# Refining a minibinder against a Yersiniaceae lipoprotein

A tyrosine anchors a patch on this Yersiniaceae lipoprotein, with a methionine and acidic residues to one side and a helix bearing arginines and threonines to the other. An 84-residue minibinder is modelled across this surface, meeting it mainly through helices 2 and 3. All structures and binding effects described here are inferred by computation, not observed in experiments.

Target sequence, possibly a single domain: MKSHLPFIVSGLLAMSSSVFAMSLNYQEVGYNIEARGARAVVAELEKSGQLPAVENNIKMGDDNWIALAPKLVSAGNVKFTEGVKSALSSALIYNPAAVLKAVSGSKTLTLSDVCTAPIDAKDSEAKTNFQQRASRTLLTIKNSDMAGPRDSCLAELKKLL

Starting binder: SAFEDLLRKLKKLYKKAKRLFKEGPGFNEESFQEKYQQVMYEQMRLFDEILDEDLSDDDLEIFAEAFEKIQEVFSMIREQMEQQ

Predicted complex (target, then binder):
Amino acid sequence: MKSHLPFIVSGLLAMSSSVFAMSLNYQEVGYNIEARGARAVVAELEKSGQLPAVENNIKMGDDNWIALAPKLVSAGNVKFTEGVKSALSSALIYNPAAVLKAVSGSKTLTLSDVCTAPIDAKDSEAKTNFQQRASRTLLTIKNSDMAGPRDSCLAELKKLL
Amino acid sequence: SAFEDLLRKLKKLYKKAKRLFKEGPGFNEESFQEKYQQVMYEQMRLFDEILDEDLSDDDLEIFAEAFEKIQEVFSMIREQMEQQ
Repeated sequence: MKSHLPFIVSGLLAMSSSVFAMSLNYQEVGYNIEARGARAVVAELEKSGQLPAVENNIKMGDDNWIALAPKLVSAGNVKFTEGVKSALSSALIYNPAAVLKAVSGSKTLTLSDVCTAPIDAKDSEAKTNFQQRASRTLLTIKNSDMAGPRDSCLAELKKLL
Repeated sequence: SAFEDLLRKLKKLYKKAKRLFKEGPGFNEESFQEKYQQVMYEQMRLFDEILDEDLSDDDLEIFAEAFEKIQEVFSMIREQMEQQ
């Protein structure tokens, strides 16, 4: 995945707008969601072809993009929402604590949305392999506050077997 | 051993992430963002290698703790990209 857009930061105040691009900076995206709503921001990212880059940042286990995912889903873009859920599912392998934290604080995402196989795990062997890998990283979570969500996610993942 | 090889790769990844943080974005933000994404992709591949090994849960926890430190460096890099 690549981003070639220069960063132009719009001011916090007033009606200032960036002429040069929507920056793929998670703080700027989050600020713009708070200022203009998720629907408008996601539509702009879609028009500029940046939704796959957002999905990839989530998929890689980037904790700041993962934390933003519930707000991104609130835009109500059906295809993008499916992509974000799949990216969060993949991110269980790389940063399960961040995924569980984002879901537990969310009005728009549930454990069953993310504790399942990503879209690219297409056959039963791929789903089993994913289940085993995600379960191993989930079991590295030792924080007692996360034990409940962790164990619930492990139970959801067993449905893939 | 596979454990020692994976630890060596993890230490290299950590050093690469810290070097990128020290470098900062400068005037070529696109190039810096591409370097950051490449480092993150390397982390993802390293996780795949670690999970392909039949490591004990104790060994896996050692890697998980080290990856947590790398994520802290990534957070600082992302903050740099925002502040320019």

Mutations are always in the binder, and each design is built on, and compared with, the best one so far, called the current lead.

## 1. Glu79Asn

Glu79Asn, in helix 3, scores level with the starting design. The glutamate has no lasting contact with the target, and the variant cannot be placed reliably, so little can be said about the asparagine. The start remains the lead.

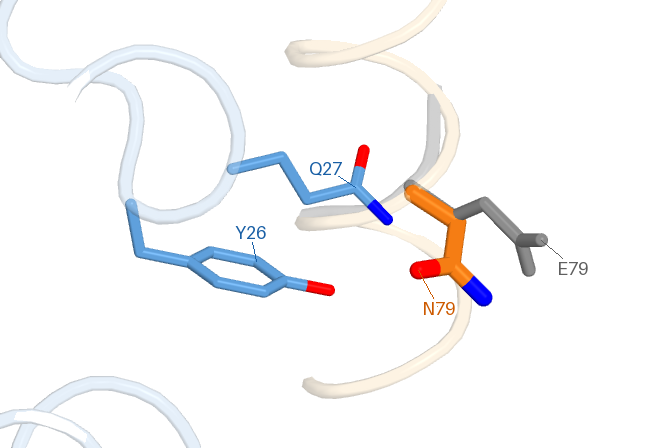
Glu79Asn overlaid on the earlier pose near target Tyr26 and Gln27, with the old side chain gray, the new one orange and target residues blue. Dashes in these pictures mark polar contacts in a single prediction; the text goes by what most predictions agree on, which may be fewer bonds.

## 2. Tyr41Ser/Leu55Tyr/Leu60Ala

This combination is disfavored by the calculation. In the lead, Tyr41 of helix 2 grazes target Met60, the backbone of loop residue Leu55 hydrogen-bonds to target Arg136, and Leu60 of helix 3 rests against that arginine. Shrinking positions 41 and 60 may remove useful surface, but the variant's pose is uncertain and no single mutation can be blamed.

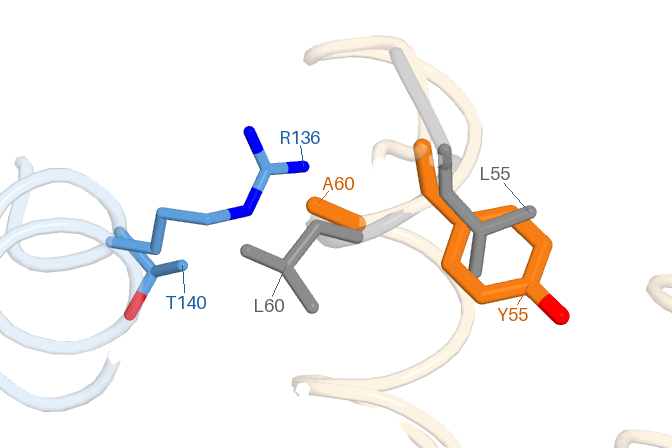
Leu60Ala and Leu55Tyr overlaid on the earlier pose, beside target Arg136 and Thr140.

## 3. Leu60Phe

With Leu60Phe alone, the binder is much more likely to bind, by the model. Where leucine meets only target Arg136, the broader ring also reaches Thr140. The binder shifts, and its Ser56 backbone and Asp57 side chain gain a hydrogen bond and a salt bridge to Arg136, while Leu51 leaves target Thr137. The benefit may come from this reseating as much as from the ring itself. This design becomes the lead.

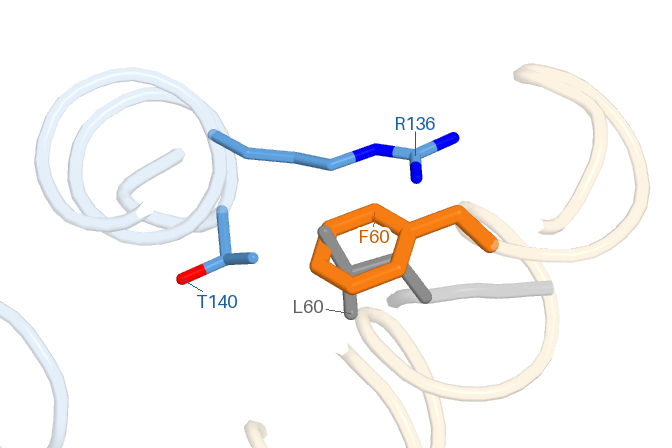
Leu60Phe with target Arg136 and Thr140.

## 4. Gln71Arg

Gln71Arg, further along helix 3, scores above the current lead. Glutamine only brushes target Asn95, whereas arginine lies against it and hydrogen-bonds to the backbone of target Tyr94. Its greater reach probably helps, since backbone carbonyls are good partners for a guanidinium group. Binder Tyr36 also gains a hydrogen bond to target Asp62. Arg71 is carried forward.

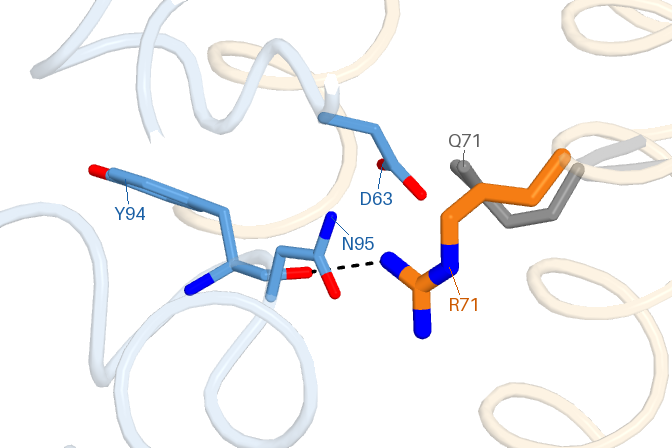
Gln71Arg near target Asp63, Tyr94 and Asn95, with the old binder overlaid on the new pose.

## 5. Glu82Ala

The calculation is indifferent to Glu82Ala, at the end of helix 3. Alanine keeps the contact with target Gln27 but gives up glutamate's hydrogen bond to Tyr26. That bond may be worth little, or new contacts from binder Arg78 to target Tyr26 and Asp62 may compensate. The lead keeps Glu82.

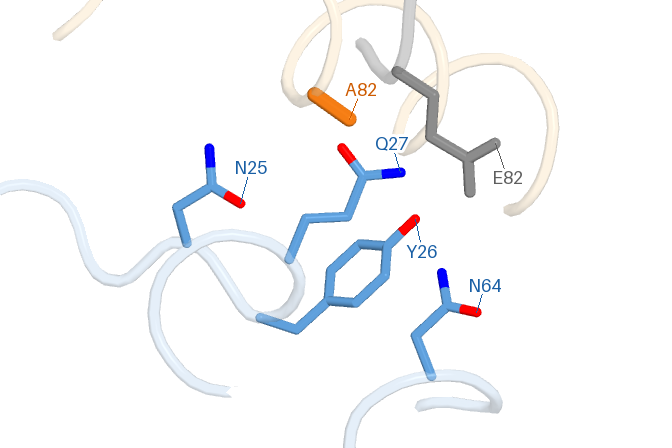
Glu82Ala beside target Asn25, Tyr26, Gln27 and Asn64.

## 6. Tyr41Arg

Back on helix 2, Tyr41Arg scores below the current lead. Both side chains touch target Met60, but the variant loses hydrogen bonds from binder Tyr36 to target Asp62 and from binder Gln37 to target Asn57. An aromatic ring plausibly suits the nonpolar methionine better than a flexible, charged chain. Tyr41 stays.

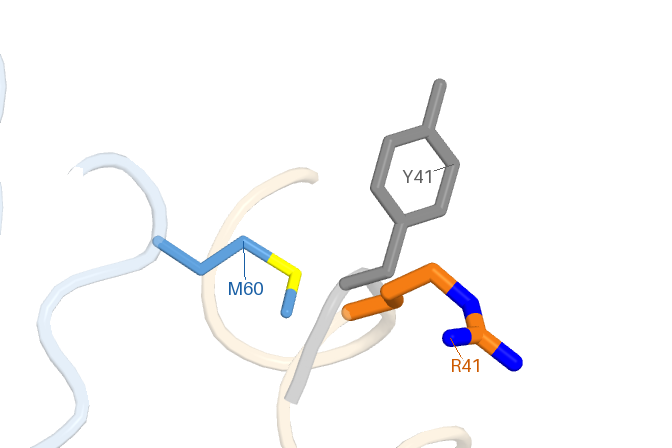
Tyr41Arg next to target Met60.

## 7. Met44Ala

Met44Ala, one helical turn away, is less likely to bind, by the model. Methionine spans target Met60 and Tyr94, while alanine reaches only the tyrosine. New hydrogen bonds from binder Tyr41 and Arg78 do not make up the difference, which suggests that filling this hydrophobic space matters more. The lead retains Met44.

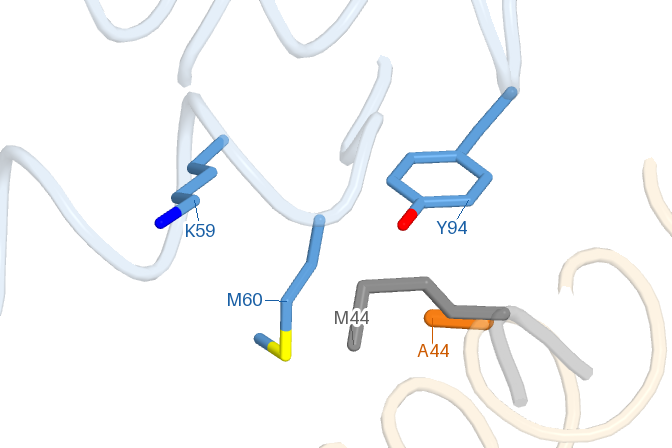
Met44Ala among target Lys59, Met60 and Tyr94.

## 8. Phe47Leu

The calculation favors Phe47Leu, also in helix 2. Phenylalanine contacts target Tyr94 and Thr137, and leucine keeps only Tyr94. However, the pose moves: binder Gln33 now meets target Tyr26 and hydrogen-bonds to Gln27, and binder Tyr36 trades target Asp62 for Asp63. The smaller side chain may let the helix settle better along its length. Leu47 joins the lead.

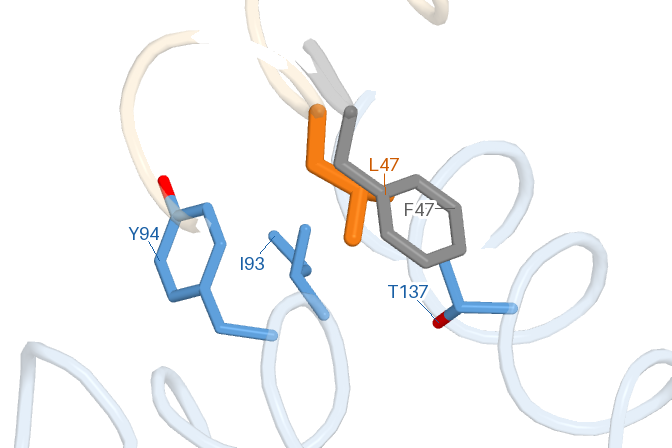
Phe47Leu with target Ile93, Tyr94 and Thr137.

## 9. Leu55Ile

Leu55Ile, in the loop between helices 2 and 3, scores about the same as the current lead. Although the pose shifts, the hydrogen bond to target Arg136 survives. It comes from the backbone, which probably explains why a similar side chain serves equally well. Leu55 stays.

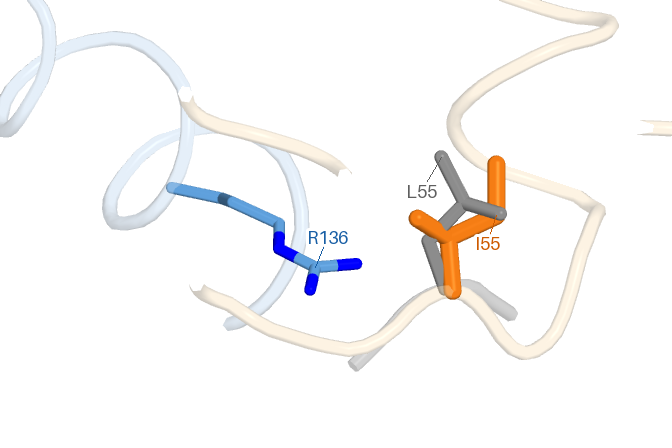
Leu55Ile near target Arg136.

## 10. Ala64Val/Glu79Asn/Glu82Ala

Together, these helix 3 mutations score below the current lead. Valine touches target Thr140 as alanine does, position 79 stays unengaged, and Ala82 skims target Tyr26 and Gln27, where Glu82 now has no stable contact. The binder shifts, losing its Gln33 contact with target Tyr26 and its Tyr36 bond to Asp63, among others. The mutations at 79 and 82 were each neutral on earlier leads, so suspicion falls on the bulkier, less helix-friendly valine, though it is never tested alone. None is kept.

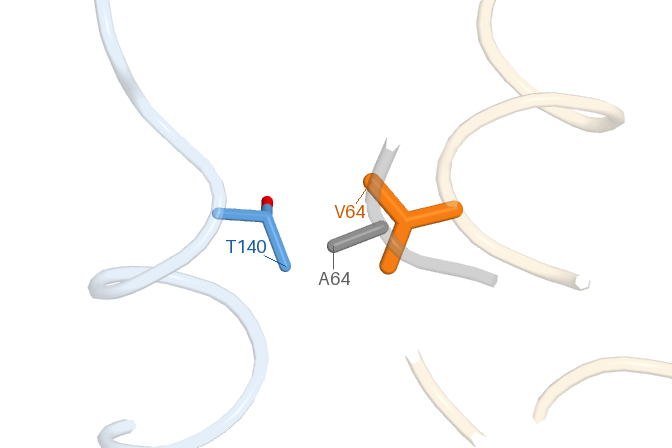
Ala64Val against target Thr140.

## 11. Gln83Asn

Gln83Asn, the binder's penultimate residue, is neither favored nor disfavored by the calculation. Neither amide engages the target consistently, so shortening the side chain has no evident effect. The lead stands.

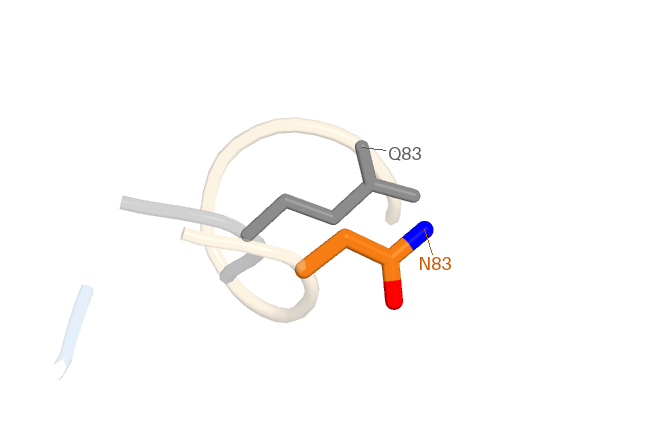
Gln83Asn, with no target residue close enough to draw.

## 12. Gln37Asp/Leu47Trp/Glu61Asp

This set scores on a par with the current lead. Tryptophan extends position 47 beyond target Tyr94 to Ile93 and Thr137, hydrogen-bonding to the former's backbone and to the threonine. Meanwhile, the shorter Asp37 in helix 2 loses glutamine's contacts with target Asn57, Met60 and Asp62, and Asp61 in helix 3 drops the salt bridge to target Lys142. The pose also shifts. Gains and losses may cancel, so tryptophan's own value remains unclear, and the lead is unchanged.

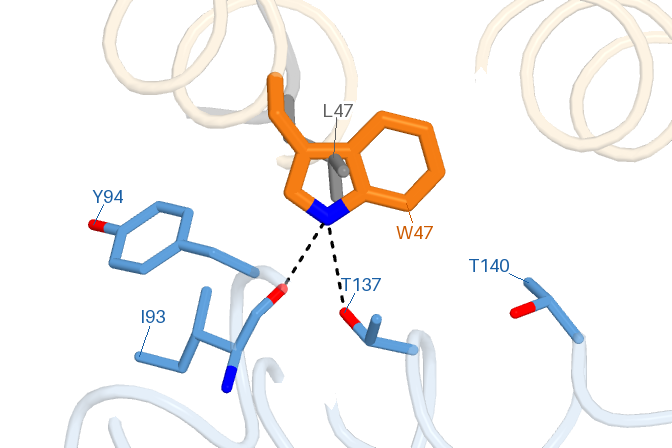
Leu47Trp among target Ile93, Tyr94, Thr137 and Thr140.

## 13. Gln43Arg/Leu51Trp/Phe60Glu

These mutations, two in helix 2 and one in helix 3, make the binder more likely to bind, by the model. Arg43 keeps glutamine's hydrogen bond to the target Tyr94 backbone, adds one to the Gly61 backbone and touches Asn95. Trp51 covers target Arg133, Arg136 and Thr137 as leucine does, and also hydrogen-bonds to Thr137. Glu60 exchanges the ring's contacts with Arg136 and Thr140 for a salt bridge to Arg136.

Binder Asp48 loses its salt bridge to target Arg133, and the backbone bonds from binder Leu55 and Ser56 to Arg136 disappear. The new polar pairings may outweigh these losses, but the credit cannot be divided. All three mutations enter the lead.

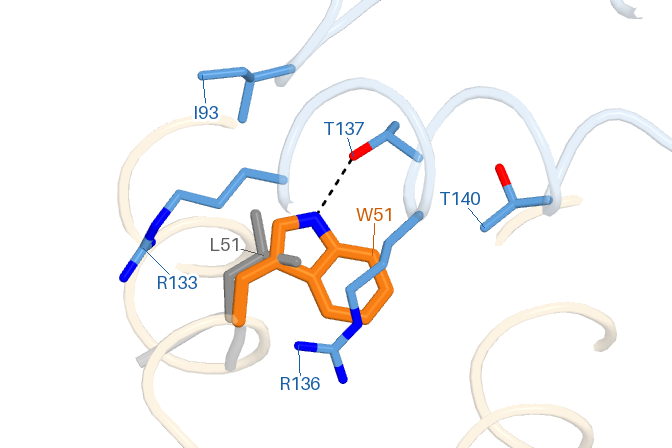
Leu51Trp with target Ile93, Arg133, Arg136, Thr137 and Thr140.

## 14. Glu82Ala

On this lead, Glu82Ala again scores about even. Neither side chain now holds a contact with the target, consistent with the tip of helix 3 contributing little. Glu82 remains.

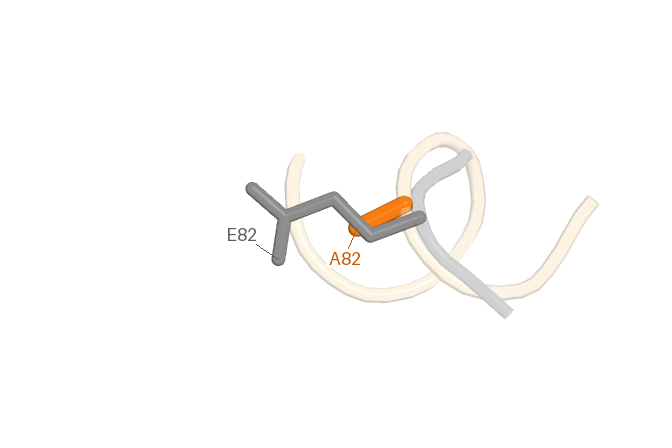
Glu82Ala, with no target residue within drawing range.

## 15. Glu53Trp

In the loop after helix 2, Glu53Trp is disfavored by the calculation. Glutamate is only just in contact with target Arg136, and the variant gains a backbone hydrogen bond there, while binder Gln37 loses target Asn57 and Met60. Removing a negative charge near the arginine may hurt, but the contacts offer no clear explanation. The mutation is dropped.

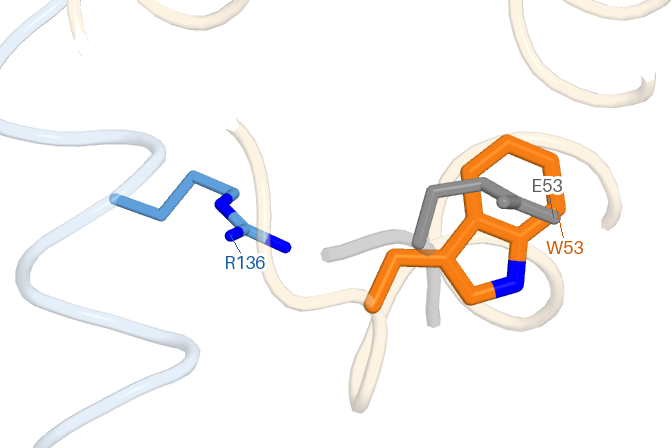
Glu53Trp beside target Arg136.

## The resulting binder

Design 13 is the best overall, carrying Gln43Arg/Phe47Leu/Leu51Trp/Leu60Glu/Gln71Arg. It scores far above the start, and its interface is predicted with confidence.

Final sequence: SAFEDLLRKLKKLYKKAKRLFKEGPGFNEESFQEKYQQVMYERMRLLDEIWDEDLSDDDEEIFAEAFEKIREVFSMIREQMEQQ

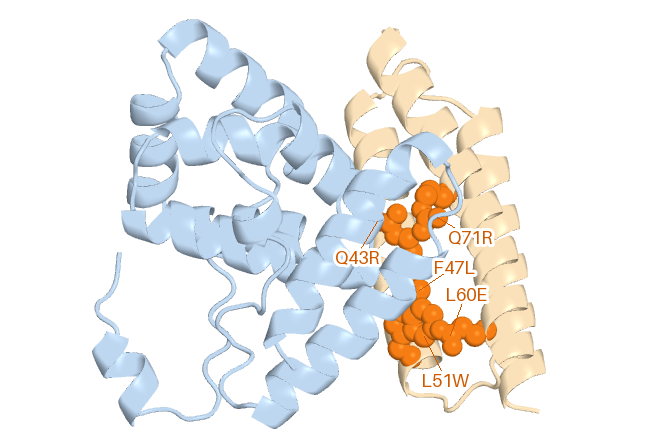
The final complex, with the target pale blue, the binder pale orange and side chains that differ from the start as orange spheres.

## What this target wants

The predictions favor a hydrophobic center over target Met60 and Tyr94, supplied by binder Tyr41, Met44 and Leu47. Leucine is preferred to phenylalanine at 47. Around this center, they favor long hydrogen-bond donors that reach the target backbone: binder Arg71, which ends up at target Thr140, and Arg43, supported only in combination.

Target Arg136 appears to want a substantial partner at binder position 60, either phenylalanine or, alongside Arg43 and Trp51, glutamate. In the final model, binder Asp52 and Glu61 pair with target Arg133 and Lys142, while binder Gln37, Tyr36 and Arg78 hold the polar edge at target Asn57, Asp62 and Asp63.

The predictions argue against alanine at binder position 44, arginine at 41, tryptophan at 53 and, more tentatively, valine at 64. The mutations tried alone at 79, 82 and 83 make little predicted difference.